The target was a leucyl/phenylalanyl-tRNA--protein transferase from Bacteroidota, a type of enzyme that moves leucine or phenylalanine from tRNA to the N-terminus of a protein. Its sequence was: MAVYRLPDEIVFPDPREAEPDGLLAIGGDYSTERMLLAYDNGIFPWFQYKGEIYWYATNPRMVVFPDKYRPNHGLRRFLKNCPYRLTINQNFEEVINQCAKTKRKEKGTWINQKYKKAFIELHKLGYAVSIEAWLGDELAGGLYGIIAGPGFTGESMFSLHPNASKVAFHQLVMLARHLNWRFIDAQQDTPHMQTLSGELIPFDEFYSMLTL

The design began from this 64-residue minibinder: MASLSAALAELRAALARGEPDRAHDIIRRYGFEEVEIDGRRHEVLPPEFVELVRLLREMISDQQ

Structure prediction before any mutation:
């Protein structure tokens, strides 16, 4: 295990060398090429300070398998008369803006302007995806993430109305089943993801799936 | 900083005084060691610095 300073080249150390808390490397930038290399190797930017980016690869990894996902009883009841209209890629920028406004402690992500601009560019290029839950004309909740290998890595979600992020996640699973994504990567263990059929797997197992 | 030991001591002091900018500057400028791994040169943080990076992040998160 070691923590590396990133060189100017677009490279990362082996993500299996990350520290127990997931810290792998410090430095680099949010360029499209570096971001794609990171997510294709199970590495994500989680923290930054004074222009330095801190890169993580969590072990164990929280994952939702689309074919094993089951909404709990409460969500199933809510879905029978769901008040939200779901869309894909209708307003990626507003989804990431709302995620950035969240003052609640969320595992994994602190969103700043440079990170946001990088993800908007990834969205324009077809790598990053958003899901929106609408209540009338109001964006009630949503999530965004990035296609990584044979699956999808979820970055952040927000909810301004009851169950809006959970309904958006349900739609993400349906999309994943349609597109035959092998996994939905949630990066870190959280109680929220546990309610959405998240399970912890060894990073080595996740990495093997990601890099097939 | 004259040595890695001196940098580590100053980093601990900066963290104890609640000075995250100073702590970050110490890590950035003095915390990394050059090592050779499989014939390649890398810059890595010694284990003692890695633990203090965790403390720095907690301090910054609490202040924001």
């Amino acid at each position: 295990m070691a923590v590396y300073r990133l060189p100017d080249e677009i490279v990362f150390p082996d993500p299996r060398e990350a520290e127990p808390d997931g810290l792998l490397a410090i430095g680099g930038d949010y360029s499209t090429e570096r971001m794609l290399l990171a997510y294709d190797n199970g590495i994500f930017p989680w923290f930054q300070y004074k222009g330095e980016i801190y890169w993580y690869a969590t072990n164990p990894r929280m994952v939702v398998f689309p074919d094993k996902y089951r909404p709990n009883h409460g969500l199933r009841r809510f879905l029978k008369n769901c008040p939200y209209r779901l869309t894909i890629n209708q307003n990626f920028e507003e989804v990431i803006n709302q995620c950035a406004k969240t003052k609640r402690k969320e595992k994994g992500t602190w969103i700043n302007q440079k990170y946001k601009k990088a993800f908007i560019e990834l969205h324009k290029l077809g790598y990053a995806v958003s899901i929106e839950a609408w209540l009338g004309d109001e964006l009630a909740g949503g999530l965004y993430g990035i296609i990584a290998g044979p699956g999808f890595t979820g970055e952040s979600m927000f909810s301004l109305h009851p169950n809006a992020s959970k309904v958006a996640f349900h739609q993400l699973v349906m999309l994943a089943r349609h597109l035959n994504w092998r996994f939905i990567d949630a990066q870190q263990d959280t109680p929220h993801m546990q309610t959405l059929s998240g399970e912890l797997i060894p990073f080595d197992e996740f990495y093997s799936m990601l890099t097939l | 900083m004259a040595s890695l030991s001196a940098a580590l001591a100053e980093l601990r002091a900066a963290l104890a005084r609640g000075e995250p900018d100073r702590a970050h500057d110490i890590i950035r400028r003095y915390g990394f060691e050059e090592v050779e791994i499989d014939g390649r040169r890398h810059e890595v943080l010694p284990p003692e610095f890695v633990e203090l990076v965790r403390l720095l992040r907690e301090m910054i998160s609490d202040q924001q």

The site on the target combined an N-terminal stretch (A2, V3, Y4 and R5) with a group of aromatic residues on strands (W46, F47, Y49, Y54 and Y56). It also included charged residues, among them E19, D21, K50 and E52, and a loop carrying K107 and G108. The starting binder met the N-terminal stretch mainly with its strands and loops, and the aromatic group with helices 2 and 3. All structures and changes in binding described here were predicted by computation, and none was measured.

Each variant was made from, and compared with, the best design so far, called the parent.

The first variant, V50H in helix 3, was disfavored by the calculation. The valine had rested against target V3 and E19. Histidine kept both contacts, reached target A2 and formed a hydrogen bond to E19, but binder R54 lost its salt bridge with target D21. That loss, or the cost of partly burying a polar ring, may have outweighed the new contacts.

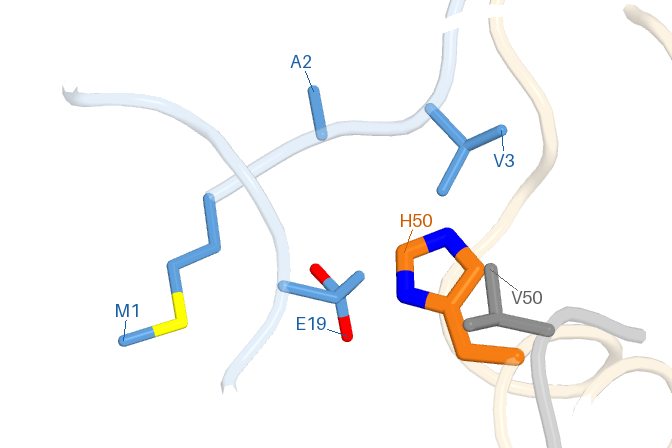
V50H is shown beside target A2, V3 and E19, with the old side chain gray, the new one orange and target residues blue. In every panel, a dashed line is a polar contact in that particular model; a bond that most other predictions lack is treated as absent in the text.

For F32W, in a binder loop, the predicted effect was positive. Phenylalanine had lain against target R5 and I26, and tryptophan extended this contact to Y4. Elsewhere, binder V44 gained a contact with target A2, while binder R28 lost a backbone hydrogen bond to R5. The larger ring probably covered this patch more fully, and the variant became the parent.

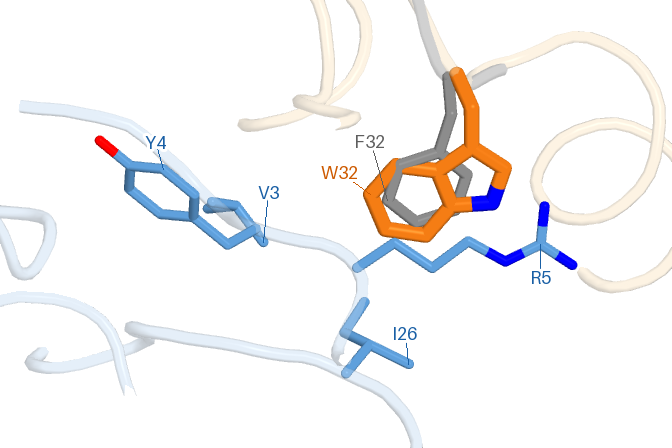
F32W is shown with target V3, Y4, R5 and I26.

I37W+R57Y was far inferior by the score. In the parent, I37 on strand 1 touched target Y4, and R57 on helix 3 lay against target F47 and Y56, donating a hydrogen bond to the latter. The variant could not be placed reliably on the target, so its contacts were unknown. Either bulky ring might have fitted poorly.

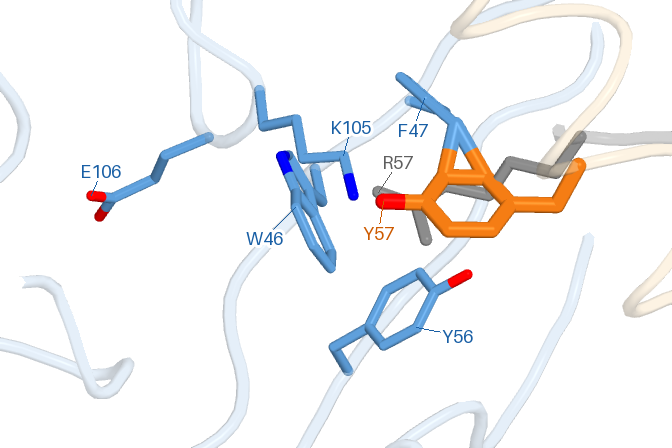
R57Y is shown near target W46, F47 and Y56.

By the model, H24S+E43Q+L45I was much less likely to bind. H24 on helix 2 had contacted target Y49, K50 and E52. E43 on strand 2 and L45 in the following loop had paired their backbones with target R5 and V3, and E43 had also formed a salt bridge with R5. No dependable complex emerged. Shortening one side chain, neutralizing another and adding a branch near the paired backbone could each have contributed.

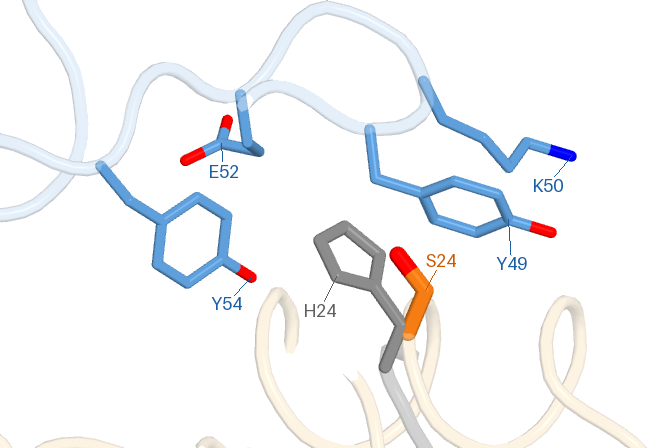
H24S is shown with target Y49, K50, E52 and Y54.

The calculation strongly disfavored V44S+D62Q. On strand 2, valine had touched target A2 and Y4, whereas serine touched only Y4. Position 62 in helix 3 made no lasting contact in either form. The loss of nonpolar surface beside the Y4 ring was a plausible cause, although so small a change in contacts did not fully explain so large an effect.

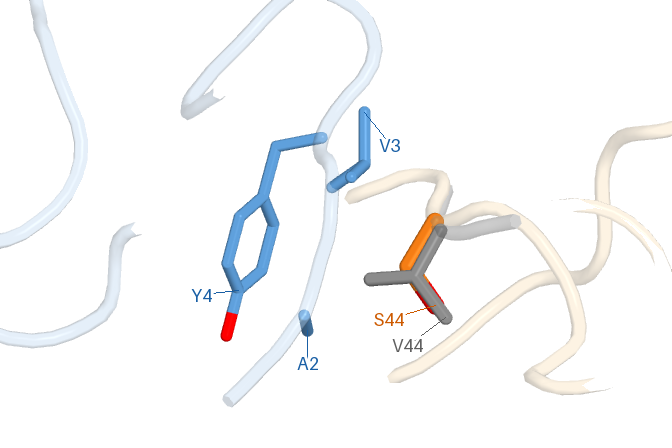
V44S is shown against target A2, V3 and Y4.

H24S+E43K+M59Q had a large negative predicted effect. Serine gave up the contacts of H24 with target Y49, K50 and E52, and the binder sat differently on the target. K43 made backbone hydrogen bonds with target V3 and R5 and touched A2 and Y4, but the charge reversal removed the salt bridge with R5. Position 59 in helix 3 had no steady contact before or after, which made the other two mutations the likelier causes.

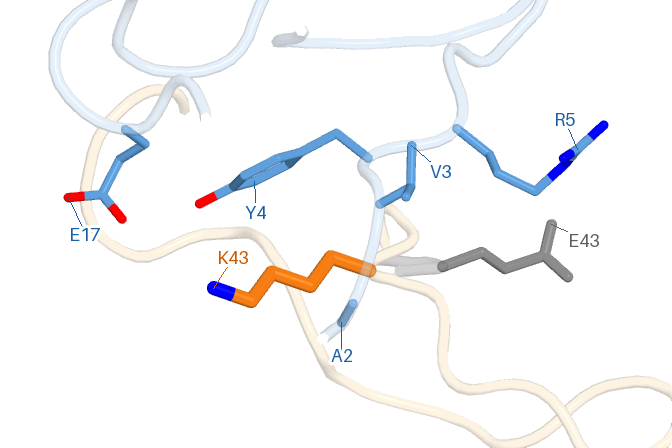
E43K is shown with target A2, V3, Y4 and R5.

E43L+V53M was inferior to the parent by the score. Leucine preserved the backbone hydrogen bond and the packing with target R5, but could not form the salt bridge. In helix 3, methionine touched target Y54 just as valine had. The binder shifted, and its V44 lost contact with target A2. Either the missing charge or the longer side chain at 53 could have been responsible.

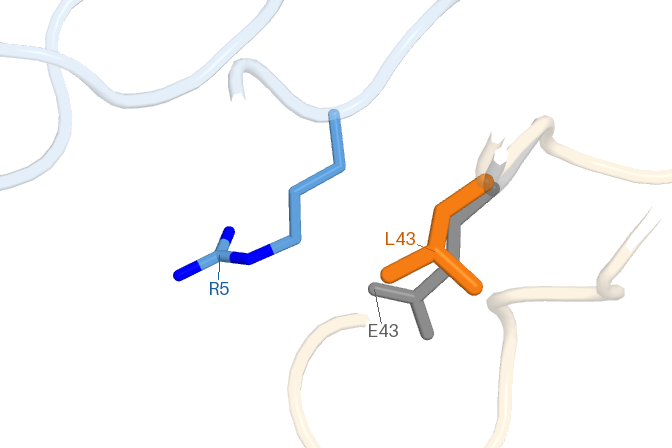
E43L is shown next to target R5.

P20L+G31A+I60V was favored by the calculation. Proline in helix 2 had only grazed target Y49, and leucine made a fuller contact with it. In helix 3, V60 retained the contacts of isoleucine with target F47 and Y49, while loop position 31 stayed out of steady contact. Binder R28 regained its backbone hydrogen bond to target R5, and binder V44 lost target A2. Better coverage of Y49 or a steadier backbone might explain the gain, but no single mutation could be credited. All three passed into the new parent.

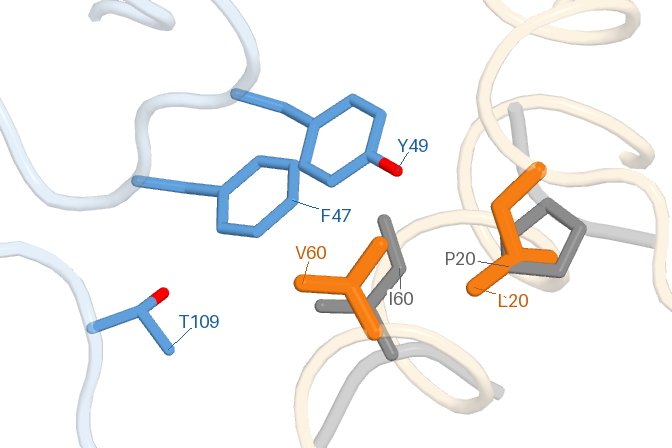
I60V and P20L are shown with target F47, Y49 and T109.

E43Q alone made the binder less likely to bind, by the model. Glutamine, nearly the same size as glutamate, kept the backbone hydrogen bond and packing with target R5 but lost the salt bridge. Binder L20 also lost its contact with target Y49, and binder D62 a salt bridge with target K107. This isolated mutation suggested that the negative charge at 43 mattered, in agreement with the earlier variants that removed it.

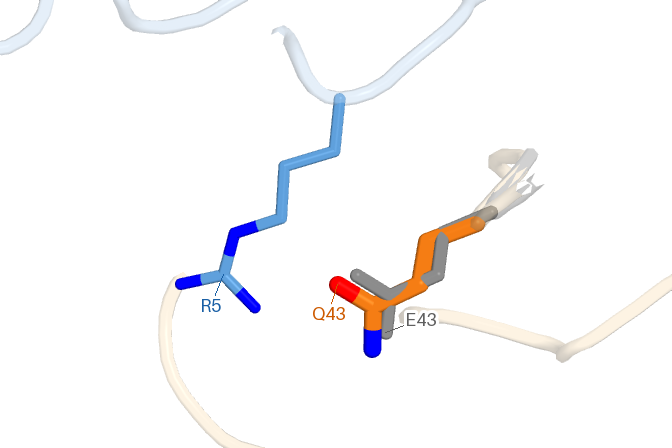
E43Q is shown beside target R5.

The predicted effect of L20M+L45I+R57W was strongly negative. In the parent, L20 touched target Y49, L45 paired with target V3, and R57 lay against target W46, F47 and Y56, hydrogen bonding to Y56 and the W46 backbone. The variant gave no trustworthy arrangement to inspect. Tryptophan probably could not reproduce the flexible reach and multiple hydrogen bonds of arginine, although L45I had also appeared in an earlier, strongly disfavored variant.

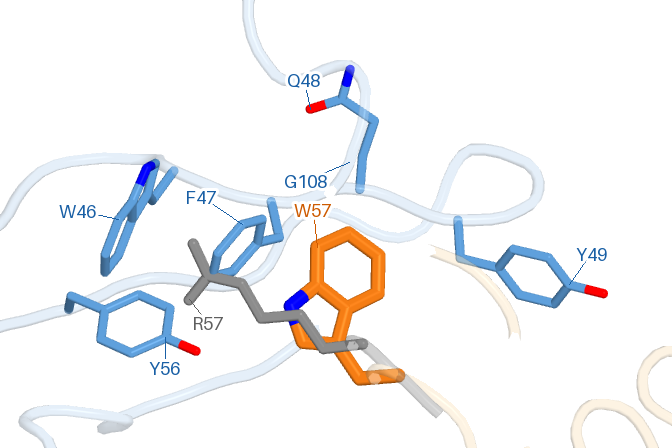
R57W is shown among target W46, F47, Y49 and Y56.

L56F+S61E, both in helix 3, was superior by the score. Leucine had only brushed target Y54, whereas phenylalanine settled against target F47 and Y49. Position 61 exchanged a marginal contact with target K107 for a firmer one with G108. Meanwhile, binder L20 lost target Y49, and binder R54 lost its salt bridge with target E19 and its packing against target D21. Adding a ring to the aromatic patch plausibly outweighed those losses, though E61 may have helped too. This variant became the parent.

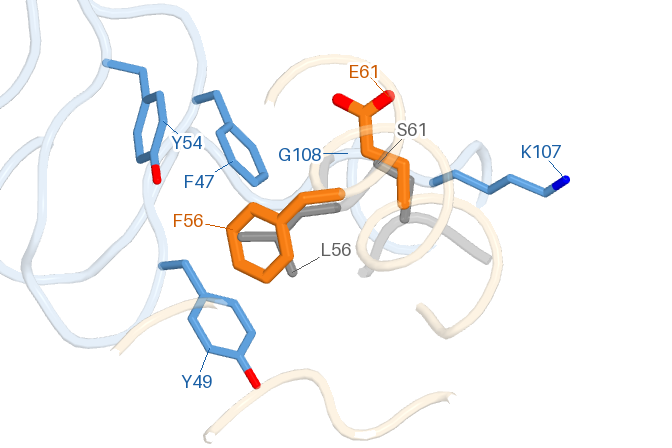
L56F and S61E are shown with target F47, Y49, Y54, K107 and G108.

D21R, in binder helix 2, left the score essentially unchanged. Aspartate had made a hydrogen bond to target Y49 and a salt bridge with target K50. Arginine lost both and brought a like charge close to K50, while still resting against it. The contacts did not explain this tolerance, although exposed polar interactions often contribute little because water competes for them. The parent kept D21.

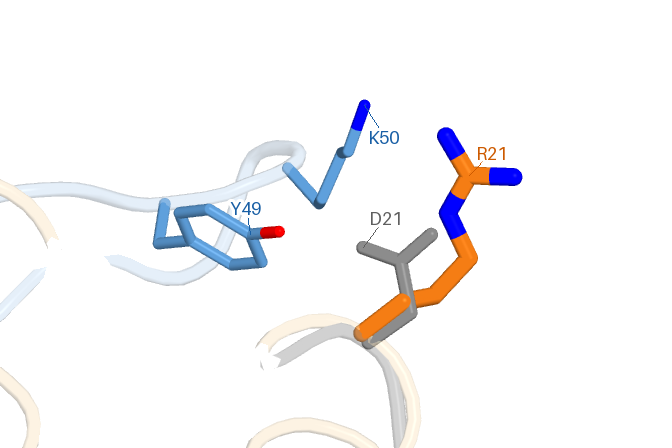
D21R is shown near target Y49 and K50.

H24N+F56G was heavily disfavored by the calculation. Asparagine retained target Y49 but lost the contacts of histidine with K50 and E52, and glycine left nothing at 56 to meet target F47 and Y49. Binder Q64 gained a contact with target G108. Besides removing packing surface, the variant may have weakened helix 3, since glycine tends to destabilize helices.

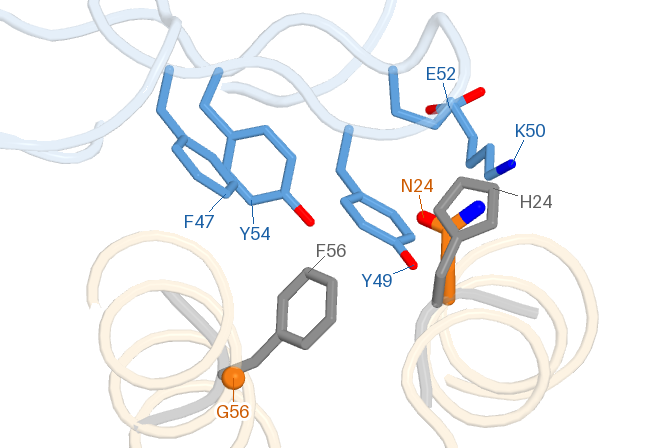
H24N and F56G are shown with target F47, Y49, K50 and E52.

R28K+R54P+F56Q was far less likely to bind, according to the model. R28 in helix 2 had made a backbone hydrogen bond to target R5 and touched E52, R54 had only skimmed target D21, and F56 had covered target F47 and Y49. The placement of the variant was too uncertain to assign contacts. Proline could have distorted helix 3 even from a marginal position, and losing the ring at 56 may have added to the cost.

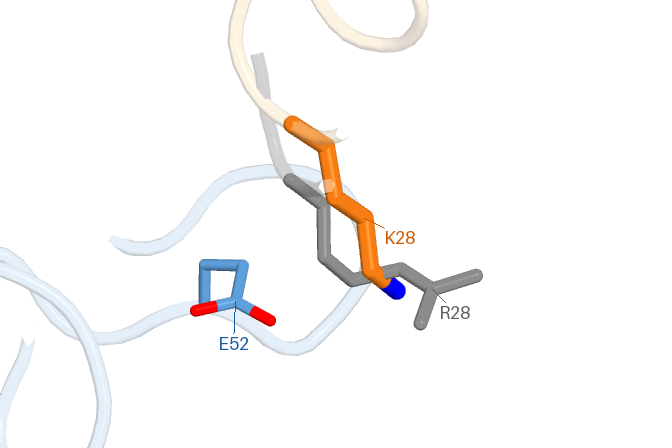
R28K is shown beside target E52.

By the score, W32E+D62Y was greatly inferior. Tryptophan had spanned target Y4, R5 and I26, but glutamate scarcely reached R5, despite their opposite charges. Position 62 lost a faint contact with target K107. The loss of the broad ring at 32 was the likelier cause, consistent with the earlier gain from F32W.

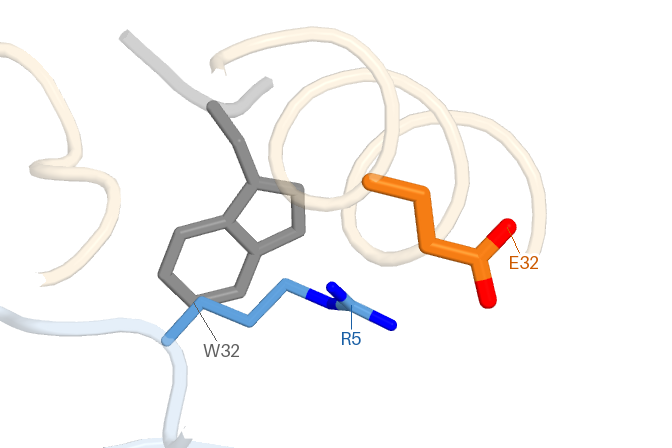
W32E is shown near target R5, with the old binder laid onto the new pose.

The best design overall was therefore the parent that carried P20L+G31A+F32W+L56F+I60V+S61E. It was far superior to the starting design by the score, and its interface was predicted with confidence. Its sequence was: MASLSAALAELRAALARGELDRAHDIIRRYAWEEVEIDGRRHEVLPPEFVELVRLFREMVEDQQ

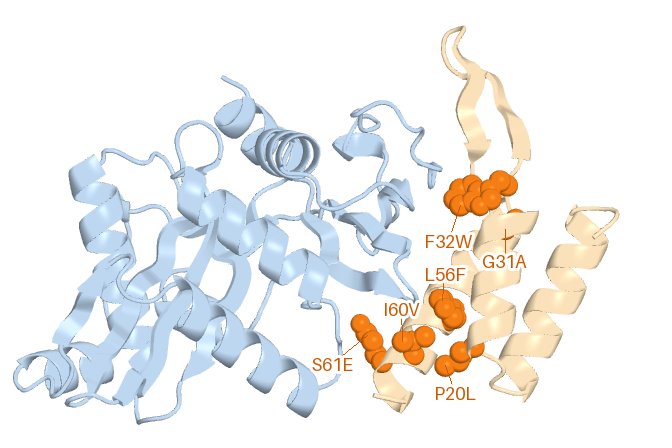
The whole final complex is shown with the target pale blue, the binder pale orange and the side chains that differ from the start as orange spheres.

Taken together, the predictions favored a binder that engaged both main parts of the site. Along the N-terminal stretch of the target, they favored a large aromatic residue at binder position 32 and a negative charge at 43, facing target R5. These preferences had the clearest support, since each was tested by a single mutation. The best design also kept backbone pairing through binder E43 and L45, with I37, H42 and V44 around target Y4, and valine was preferred to histidine at 50.

At the aromatic patch, the predictions favored nonpolar packing from binder F56 and V60 against target F47 and Y49, together with the hydrogen bonding of binder R57 and the ring of binder H24, although this evidence came from combined mutations. Binder position 21 tolerated a charge reversal. The calculation disfavored variants that removed the charge at 43, put small or polar residues at 32, 44 or 56, shortened H24, replaced R57 with an aromatic residue, or introduced glycine or proline into helix 3.